How does a small protein hold on to a surface that is crowded with positive charge but also has greasy patches between the charges? That is the problem posed by the target, small ribosomal subunit protein bS20 from the Patescibacteria group. In nature bS20 binds ribosomal RNA, which suits its many lysines and arginines. The site used here runs along two target helices and a nearby loop. It mixes basic residues such as Lys25, Arg33, Arg36, Arg74 and Arg78 with nonpolar ones such as Val22, Leu29, Phe66 and Met75. Acids on a binder could pair with the first group, and nonpolar side chains could cover the second, but each has to sit in the right place.

Every structure, contact and binding effect described here was computed from predicted models; none was measured in the laboratory.

Target sequence: MAITSSAKKAIRVAEHRQVFNVHRKQMILSLERQVRKALTAGDVSGAKALLPKMYQAIDKAAKTKFIKKNTAARMKSRVAARVNKGTKK

The binder is a minibinder of 88 residues. Its helix 1 and helix 4, with the chain's last residue, face the target.

Starting binder sequence: SIAEKIKRLKLRMFILGDKIEKIIDDSEDLEAIKAVVAKAREAYEEFKKYSDDPEAIAAVKAAIERMENTDKINEISDAEMDMEYALL

Computed backbone of the complex, before any changes:
């Protein structure tokens, strides 16, 4: 039962690409963690201050085609909605 | 190694999450989405055997249950993003 050398190489290349994509997503999620932490502490101003950096990270992921434009829009909408909810009493 | 197995299982769940989002973007085909959610459940069941992070285990479980228990696309997308957040 032999998998060809070309097939093994293709699998390994796909795994490396997926690792880079995970890293980009982890960067976005790390910023979301900071936003959630600020909102839990009642620091809505601090959470709002993080939004431009989150948008930049999300837009970069869309620019490099890691995520589609519609997915990027949903991510931005989701984090903006969380921050806006935190500003309402 | 166990550490490498945990990394691969996290990566698989991230990939399955991406696939869910792509199906949502392309077609909103609920049956296709639920099939991928079922694969995420399988990966989670293996992940919990090896993970030493009970908070991650609980949060991923809750997110997958949300995806399994709703037919609303917006709720599935939100739960999918919570799953990825928990795997950070």
């Amino acid at each position: 039962m032999a998998i060809t050398s070309s097939a093994k190489k293709a699998i390994r290349v796909a795994e490396h690409r997926q690792v880079f994509n995970v890293h980009r997503k982890q960067m976005i999620l790390s910023l979301e963690r900071q936003v959630r932490k600020a909102l839990t502490a009642g620091d809505v101003s601090g959470a709002k201050a993080l939004l431009p950096k989150m948008y930049q990270a999300i837009d970069k992921a869309a620019k490099t085609k890691f995520i589609k434009k519609n997915t990027a829009a949903r991510m931005k909408s989701r984090v903006a909605a969380r921050v806006n909810k935190g500003t309402k009493k | 190694s166990i550490a490498e197995k945990i990394k691969r299982l996290k990566l698989r769940m991230f990939i399955l999450g991406d696939k869910i989002e792509k199906i949502i973007d392309d077609s909103e085909d609920l049956e296709a989405i639920k099939a991928v959610v079922a694969k995420a459940r399988e990966a989670y069941e293996e992940f919990k055997k090896y993970s030493d992070d009970p908070e991650a285990i609980a949060a991923v479980k809750a997110a997958i249950e949300r995806m399994e228990n709703t037919d609303k696309i917006n709720e599935i997308s939100d739960a999918e993003m919570d799953m990825e957040y928990a795997l950070l």

Start in the middle of binder helix 1, where Phe14 lies against the target's Val22, Lys25 and Leu29. What happens to predicted binding with the substitution F14K?

Result: the mutant is a poorer predicted binder, and the starting design stays the best design so far. The model gives no reliable placement for Lys14, so its contacts can't be read. A likely reason is that lysine brings a positive charge close to the target's Lys25 and gives up an aromatic surface.

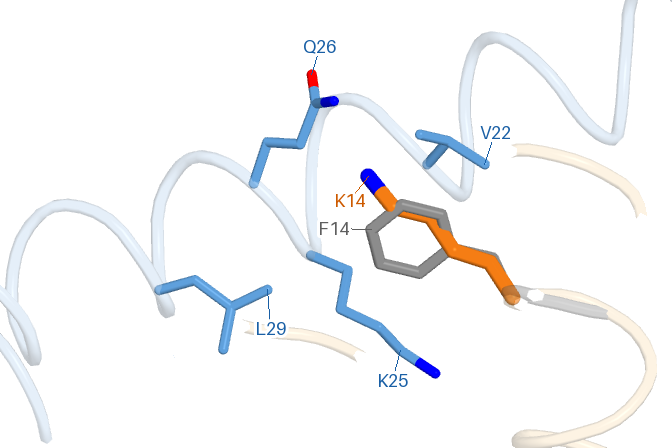
F14K on the binder, modelled onto the earlier design's pose, with the old side chain gray, the new one orange and target residues Val22, Lys25, Gln26 and Leu29 blue. The close-ups each come from a single predicted structure, whose polar contacts are dashed; some don't hold up in repeat predictions, and the text doesn't count them.

Now take two positions at once, L11F/E84I. Leu11, on helix 1, touches the target's Gln18 and Val22. Glu84, on helix 4, rests on Lys25 and forms a salt bridge with it. How does the double mutant compare?

Result: predicted binding is weaker, so neither substitution is kept. Neither new side chain is placed reliably. Losing the negative charge that faces Lys25 may contribute, but the two changes were made together and can't be separated.

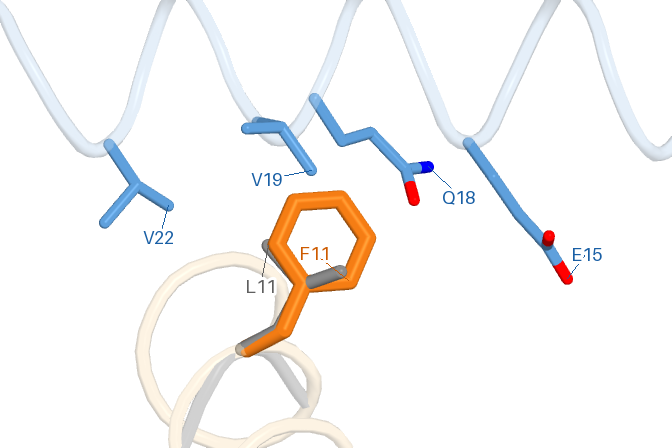
L11F on the binder, modelled onto the earlier design's pose, near target residues Glu15, Gln18, Val19 and Val22.

On helix 4, the small polar Ser77 makes a hydrogen bond to the target's Arg74. Does S77F help or hurt?

Result: this mutant is a better predicted binder, and S77F is carried forward. Phe77 covers Thr71, Arg74 and Met75. Nearby, the binder's Glu21 now pairs with Lys25 instead of Arg74, while Glu28 takes up a salt bridge with Arg74. The larger nonpolar surface probably suits Met75 better than serine could.

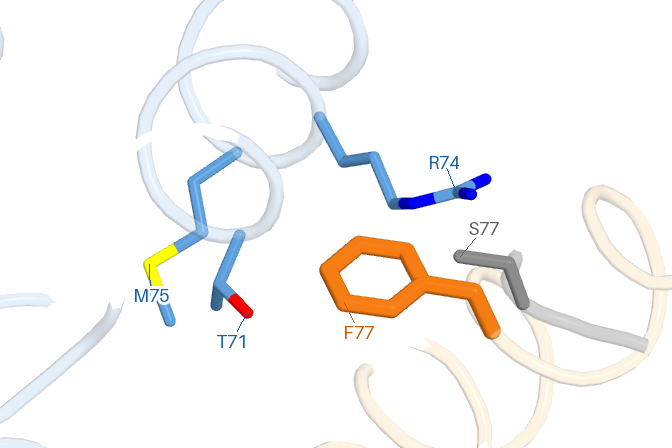
S77F on the binder, with target residues Thr71, Arg74 and Met75.

Ile15, on helix 1, meets the target at Gln18. What does trimming it slightly, with I15V, do?

Result: almost nothing. Predicted binding is about the same, and the best design so far keeps Ile15. Val15 still touches Gln18, which fits how alike these two nonpolar side chains are.

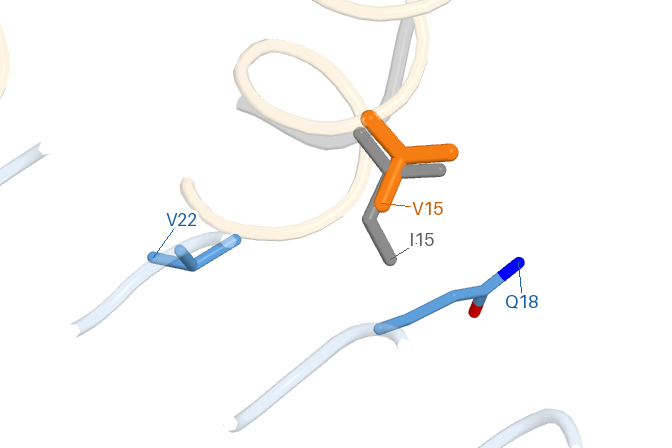
I15V on the binder, with target residues Gln18 and Val22.

One turn further along helix 1, Asp18 forms a salt bridge with the target's Lys25. Would D18L, which trades that charge for a nonpolar side chain, bind better or worse?

Result: predicted binding is much stronger, and D18L joins S77F in the best design so far. Leu18 nestles against Asn21, Val22 and Lys25, and Phe14 now also reaches Lys25 and Leu29. A plausible reading is that a nonpolar side chain suits Val22, while Lys25 still has the binder's Glu21 and Glu84 as acidic partners.

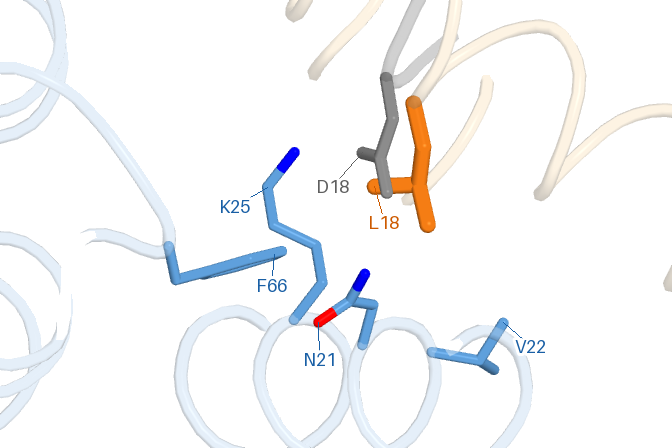
D18L on the binder, with target residues Asn21, Val22, Lys25 and Phe66.

Consider K7A/E21Q, both on helix 1. Lys7 has no lasting contact with the target, whereas Glu21 holds a salt bridge with Lys25. What does the pair do?

Result: the double mutant is a better predicted binder, and both substitutions are carried forward. Ala7 remains clear of the target, and Gln21 replaces the salt bridge with a hydrogen bond to Lys25. These contacts don't explain the gain, and nothing here shows which substitution supplies it.

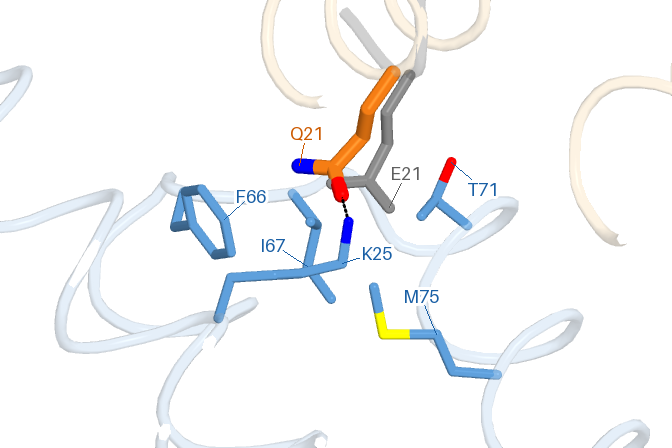
E21Q on the binder, with target residues Lys25, Phe66, Ile67, Thr71 and Met75.

At the very end of the binder, Leu88 sits against the target's Gln26, Leu29 and Arg33. How does L88R fare?

Result: predicted binding is much weaker, and Leu88 stays. Arg88 ends up near Arg33, which carries the same positive charge. Repulsion between the two, along with the lost nonpolar contact at Leu29, probably accounts for the drop.

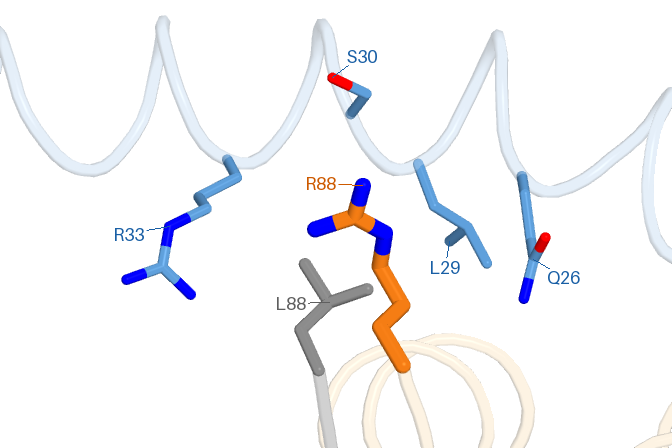
L88R on the binder, with target residues Gln26, Leu29, Ser30 and Arg33.

Return to position 77, where Phe77 now covers the target's Arg74 and Met75. Can a polar side chain of moderate size do the job, as in F77Q?

Result: the mutant is a poorer predicted binder, so Phe77 remains. Gln77 makes a hydrogen bond to Thr71 and still touches Arg74, but it loses Met75. The binder's salt bridges from Asp26 to Lys68 and from Glu28 to Arg74 also disappear. The likely lesson is that a nonpolar aromatic ring suits Met75 better than an amide does.

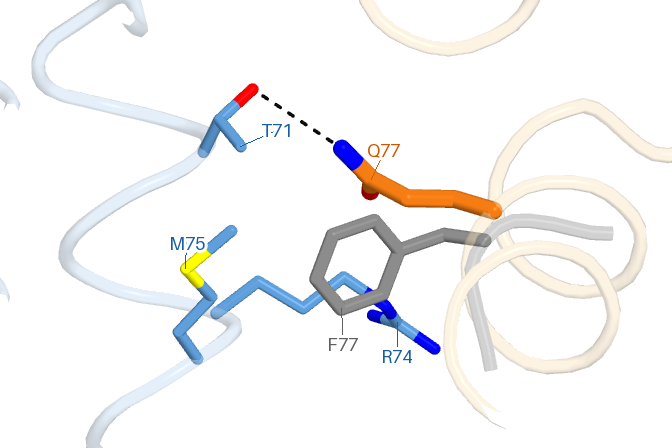
F77Q on the binder, with target residues Thr71, Arg74 and Met75.

Next, E28D/D78L changes two acids. Glu28, in the loop after helix 1, pairs with the target's Arg74. Asp78, on helix 4, forms a salt bridge with Arg78, and its backbone adds a hydrogen bond to the same residue. What follows?

Result: predicted binding is weaker, and neither substitution is kept. The shorter Asp28 no longer holds on to the target, and Leu78 merely rests against Arg78. Losing both charge pairings is a reasonable explanation, though the share owed to each change is unknown.

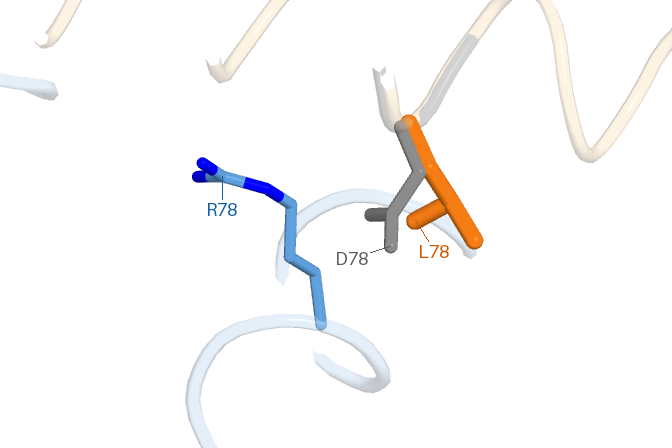
D78L on the binder, with target residue Arg78.

Leu18 now touches the target's Asn21, Val22, Lys25 and Phe66. Does the larger, aromatic side chain of L18Y improve on it?

Result: no, this is a poorer predicted binder, and Leu18 stays. Tyr18 keeps Asn21 and Phe66 but gives up Val22 and Lys25, and contacts with Leu29 from the binder's Phe14 and Tyr85 vanish too. Tyrosine's bulk and polar hydroxyl probably fit this spot less well than a compact nonpolar group.

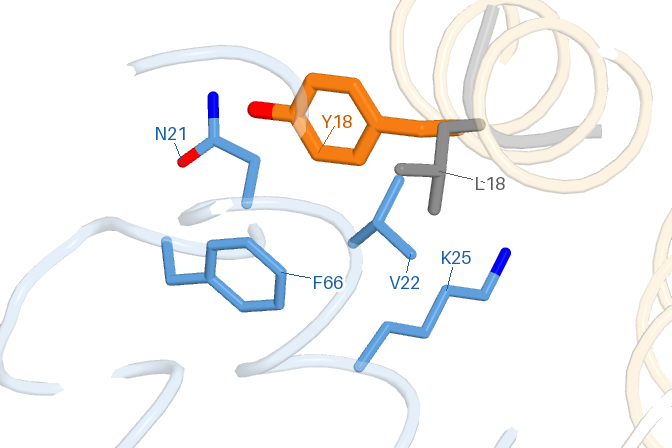
L18Y on the binder, with target residues Asn21, Val22, Lys25 and Phe66.

What if the side chain at 18 stays nonpolar and keeps its size, but branches differently, as in L18I?

Result: predicted binding barely changes, so the best design so far keeps Leu18. Ile18 holds Asn21, Val22 and Lys25, though not Phe66. The similar size and nonpolar character of the two side chains likely explain the tie.

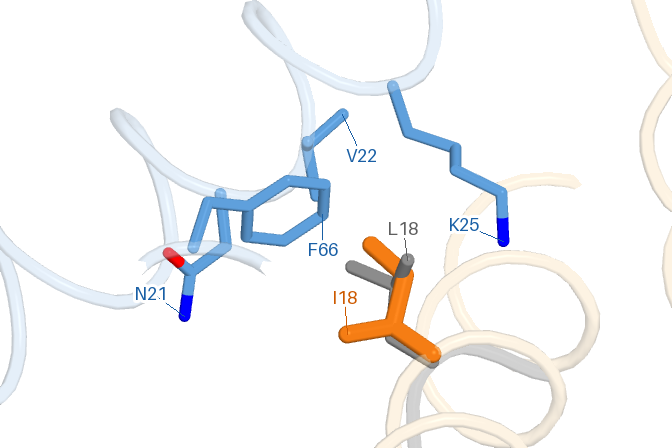
L18I on the binder, with target residues Asn21, Val22, Lys25 and Phe66.

On helix 4, Met81 reaches the target's Lys25, Met75 and Arg78. Is another nonpolar side chain just as good there, as M81L would test?

Result: the mutant is a poorer predicted binder, and Met81 is retained. Leu81 still meets Met75 and Arg78 but not Lys25, and the binder's Phe14 and Tyr85 both lose Leu29. Leucine is shorter than methionine, which may be why the contact with Lys25 is lost.

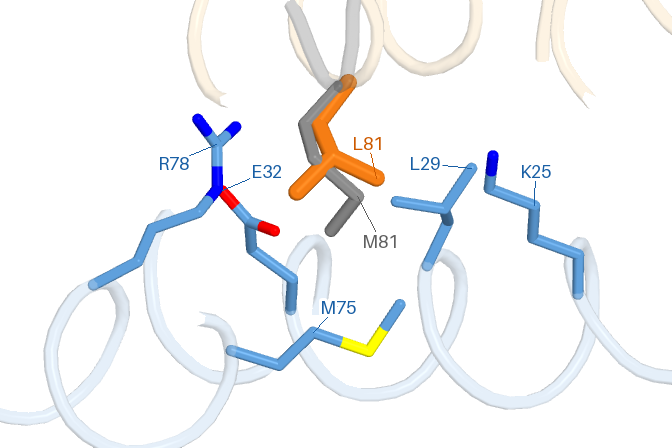
M81L on the binder, with target residues Lys25, Leu29, Glu32, Met75 and Arg78.

Toward the end of helix 1, Asp25 lies against the target's Lys68, and its side chain makes hydrogen bonds to the backbone of Lys68 and to Thr71. What does D25P do?

Result: predicted binding is much weaker, and Asp25 stays. Pro25 has no dependable position in the model. Proline can't supply the acid's hydrogen bonds and tends to disturb a helix, so either effect could be to blame.

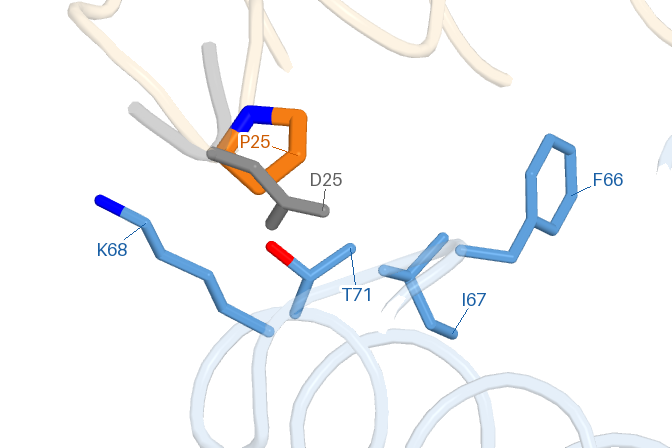
D25P on the binder, with target residues Phe66, Ile67, Lys68 and Thr71.

The same position changes again in D25V/E84D, this time to a side chain that helices tolerate better than proline. Alongside it, Glu84, which contacts and pairs with the target's Lys25, becomes a shorter acid. Does this double mutant hold up?

Result: it is a far poorer predicted binder, and neither substitution is carried forward. Neither new side chain is placed with confidence. Valine can't make the hydrogen bonds of Asp25, which is a likely part of the loss, but the effect of E84D can't be separated from it.

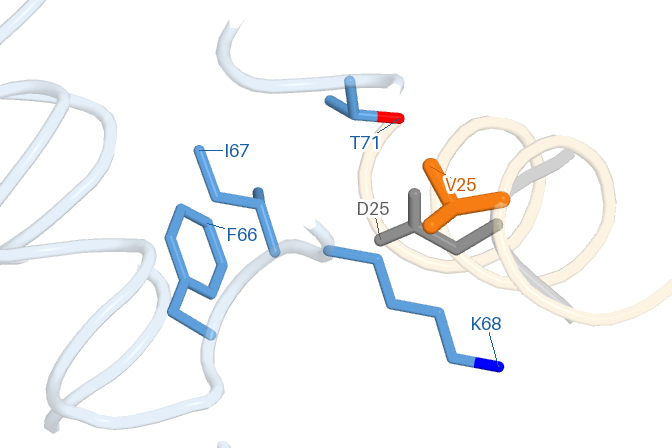
D25V on the binder, modelled onto the earlier design's pose, with target residues Phe66, Ile67, Lys68 and Thr71.

Asp82, on helix 4, forms salt bridges with two target arginines, Arg36 and Arg78. Given what Phe does at position 77, how does D82F turn out?

Result: predicted binding drops sharply, and Asp82 remains. Phe82 lies against Arg36 but has no charge to offer either arginine. Losing that negative charge is the probable cause.

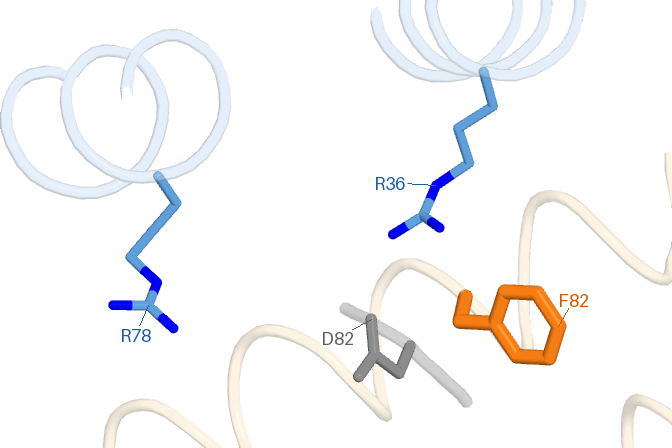
D82F on the binder, with target residues Arg36 and Arg78.

Back at the end of the chain, Leu88 still covers the target's Gln26, Leu29 and Arg33. Can a longer, flexible nonpolar side chain replace it, as in L88M?

Result: it can, with about the same predicted binding, but there is no gain and Leu88 is kept. Met88 holds all three contacts and adds Ser30. Both side chains are nonpolar and uncharged, which seems to be enough here.

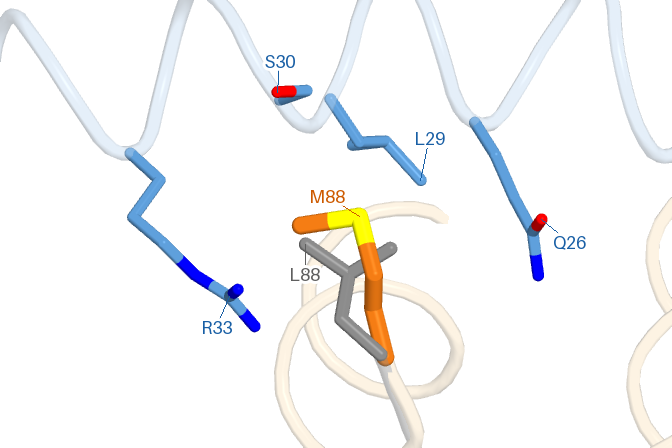
L88M on the binder, with target residues Gln26, Leu29, Ser30 and Arg33.

F14Y/I15L changes two neighbors on helix 1. Phe14 touches the target's Val22, Lys25, Gln26 and Leu29, and Ile15 touches Gln18. Does the pair improve matters?

Result: the double mutant is a much poorer predicted binder, and both original residues stay. Yet Tyr14 keeps every contact of Phe14 and adds hydrogen bonds to the backbone of Val22 and Gln26, while Leu15 still meets Gln18. The binder's Tyr85 does lose Leu29, but the contacts don't account for so large a drop, nor do they show which change matters more.

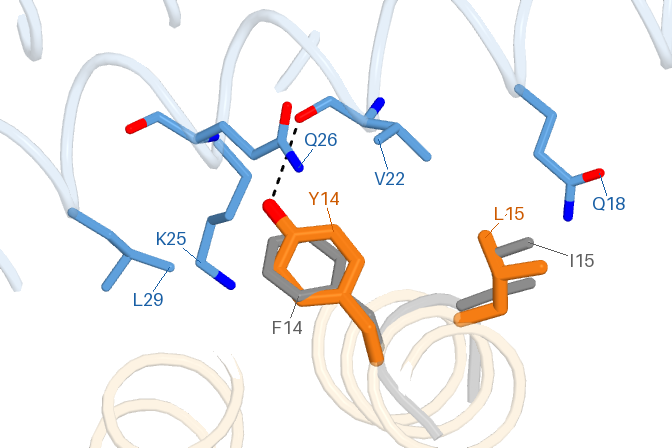
F14Y/I15L on the binder, with target residues Gln18, Val22, Lys25, Gln26 and Leu29.

Asp82 still pairs with the target's Arg36 and Arg78. If Phe lacks the polarity this spot calls for, does D82Y, with its hydroxyl, restore it?

Result: predicted binding is again much weaker, and Asp82 stays. Tyr82 makes no lasting contact with the target, and the binder's Met81 loses Arg78. As with Phe, the missing negative charge is the likely reason; a neutral hydroxyl doesn't replace it.

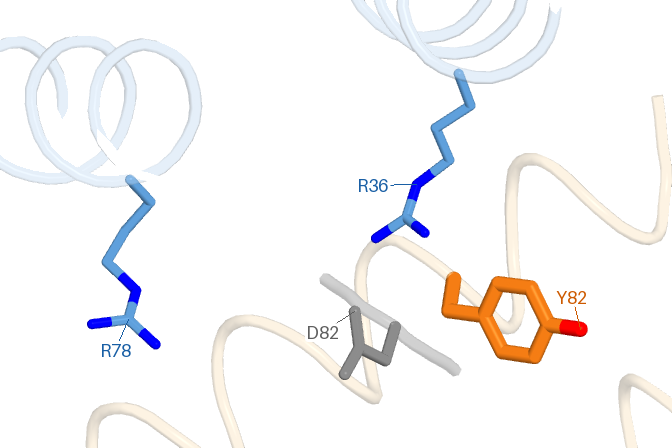
D82Y on the binder, with target residues Arg36 and Arg78.

The overall best design is therefore the one carrying S77F, D18L, K7A and E21Q, and it is a far better predicted binder than the starting design.

Final binder sequence: SIAEKIARLKLRMFILGLKIQKIIDDSEDLEAIKAVVAKAREAYEEFKKYSDDPEAIAAVKAAIERMENTDKINEIFDAEMDMEYALL

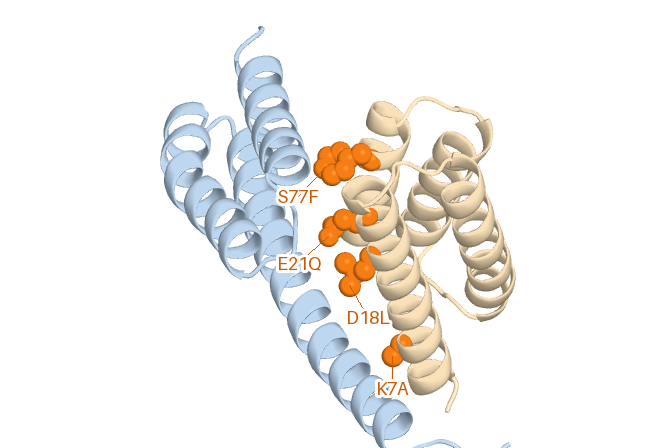
The whole final complex, with the target pale blue, the binder pale orange and the side chains that differ from the start shown as orange spheres.

What does this target want from a binder? The predictions favor a nonpolar strip flanked by well-placed acids. On helix 1, position 18 favors a compact nonpolar side chain: Leu and Ile do about equally well, while Asp and Tyr do worse. Position 15 accepts Ile or Val. Phe is the best residue seen at 14; Lys is worse there, and Tyr was tried only together with I15L. On helix 4, Phe at 77 outdoes both Ser and Gln, and Met at 81 outdoes Leu. At the chain's end, position 88 takes Leu or Met, but not Arg beside the target's Arg33.

The acids matter where they meet a partner. Asp82, facing Arg36 and Arg78, is the clearest case, since both aromatic replacements cost a great deal. Asp25, which bonds to Lys68 and Thr71, also looks important, though one of its two replacements was proline and the other came with E84D. Glu28, Asp78 and Glu84 pair with basic target residues and seem worth keeping, but they were changed only in pairs, so their separate worth is unsettled. The same doubt covers Leu11, and the gain from K7A/E21Q.

The things to avoid, then, are positive charge near the target's lysines and arginines, loss of the acid at 82, and polar side chains where Val22 or Met75 needs covering. An acid isn't automatically right just because a lysine is near: at position 18, giving up a salt bridge for a nonpolar contact brought a large predicted gain.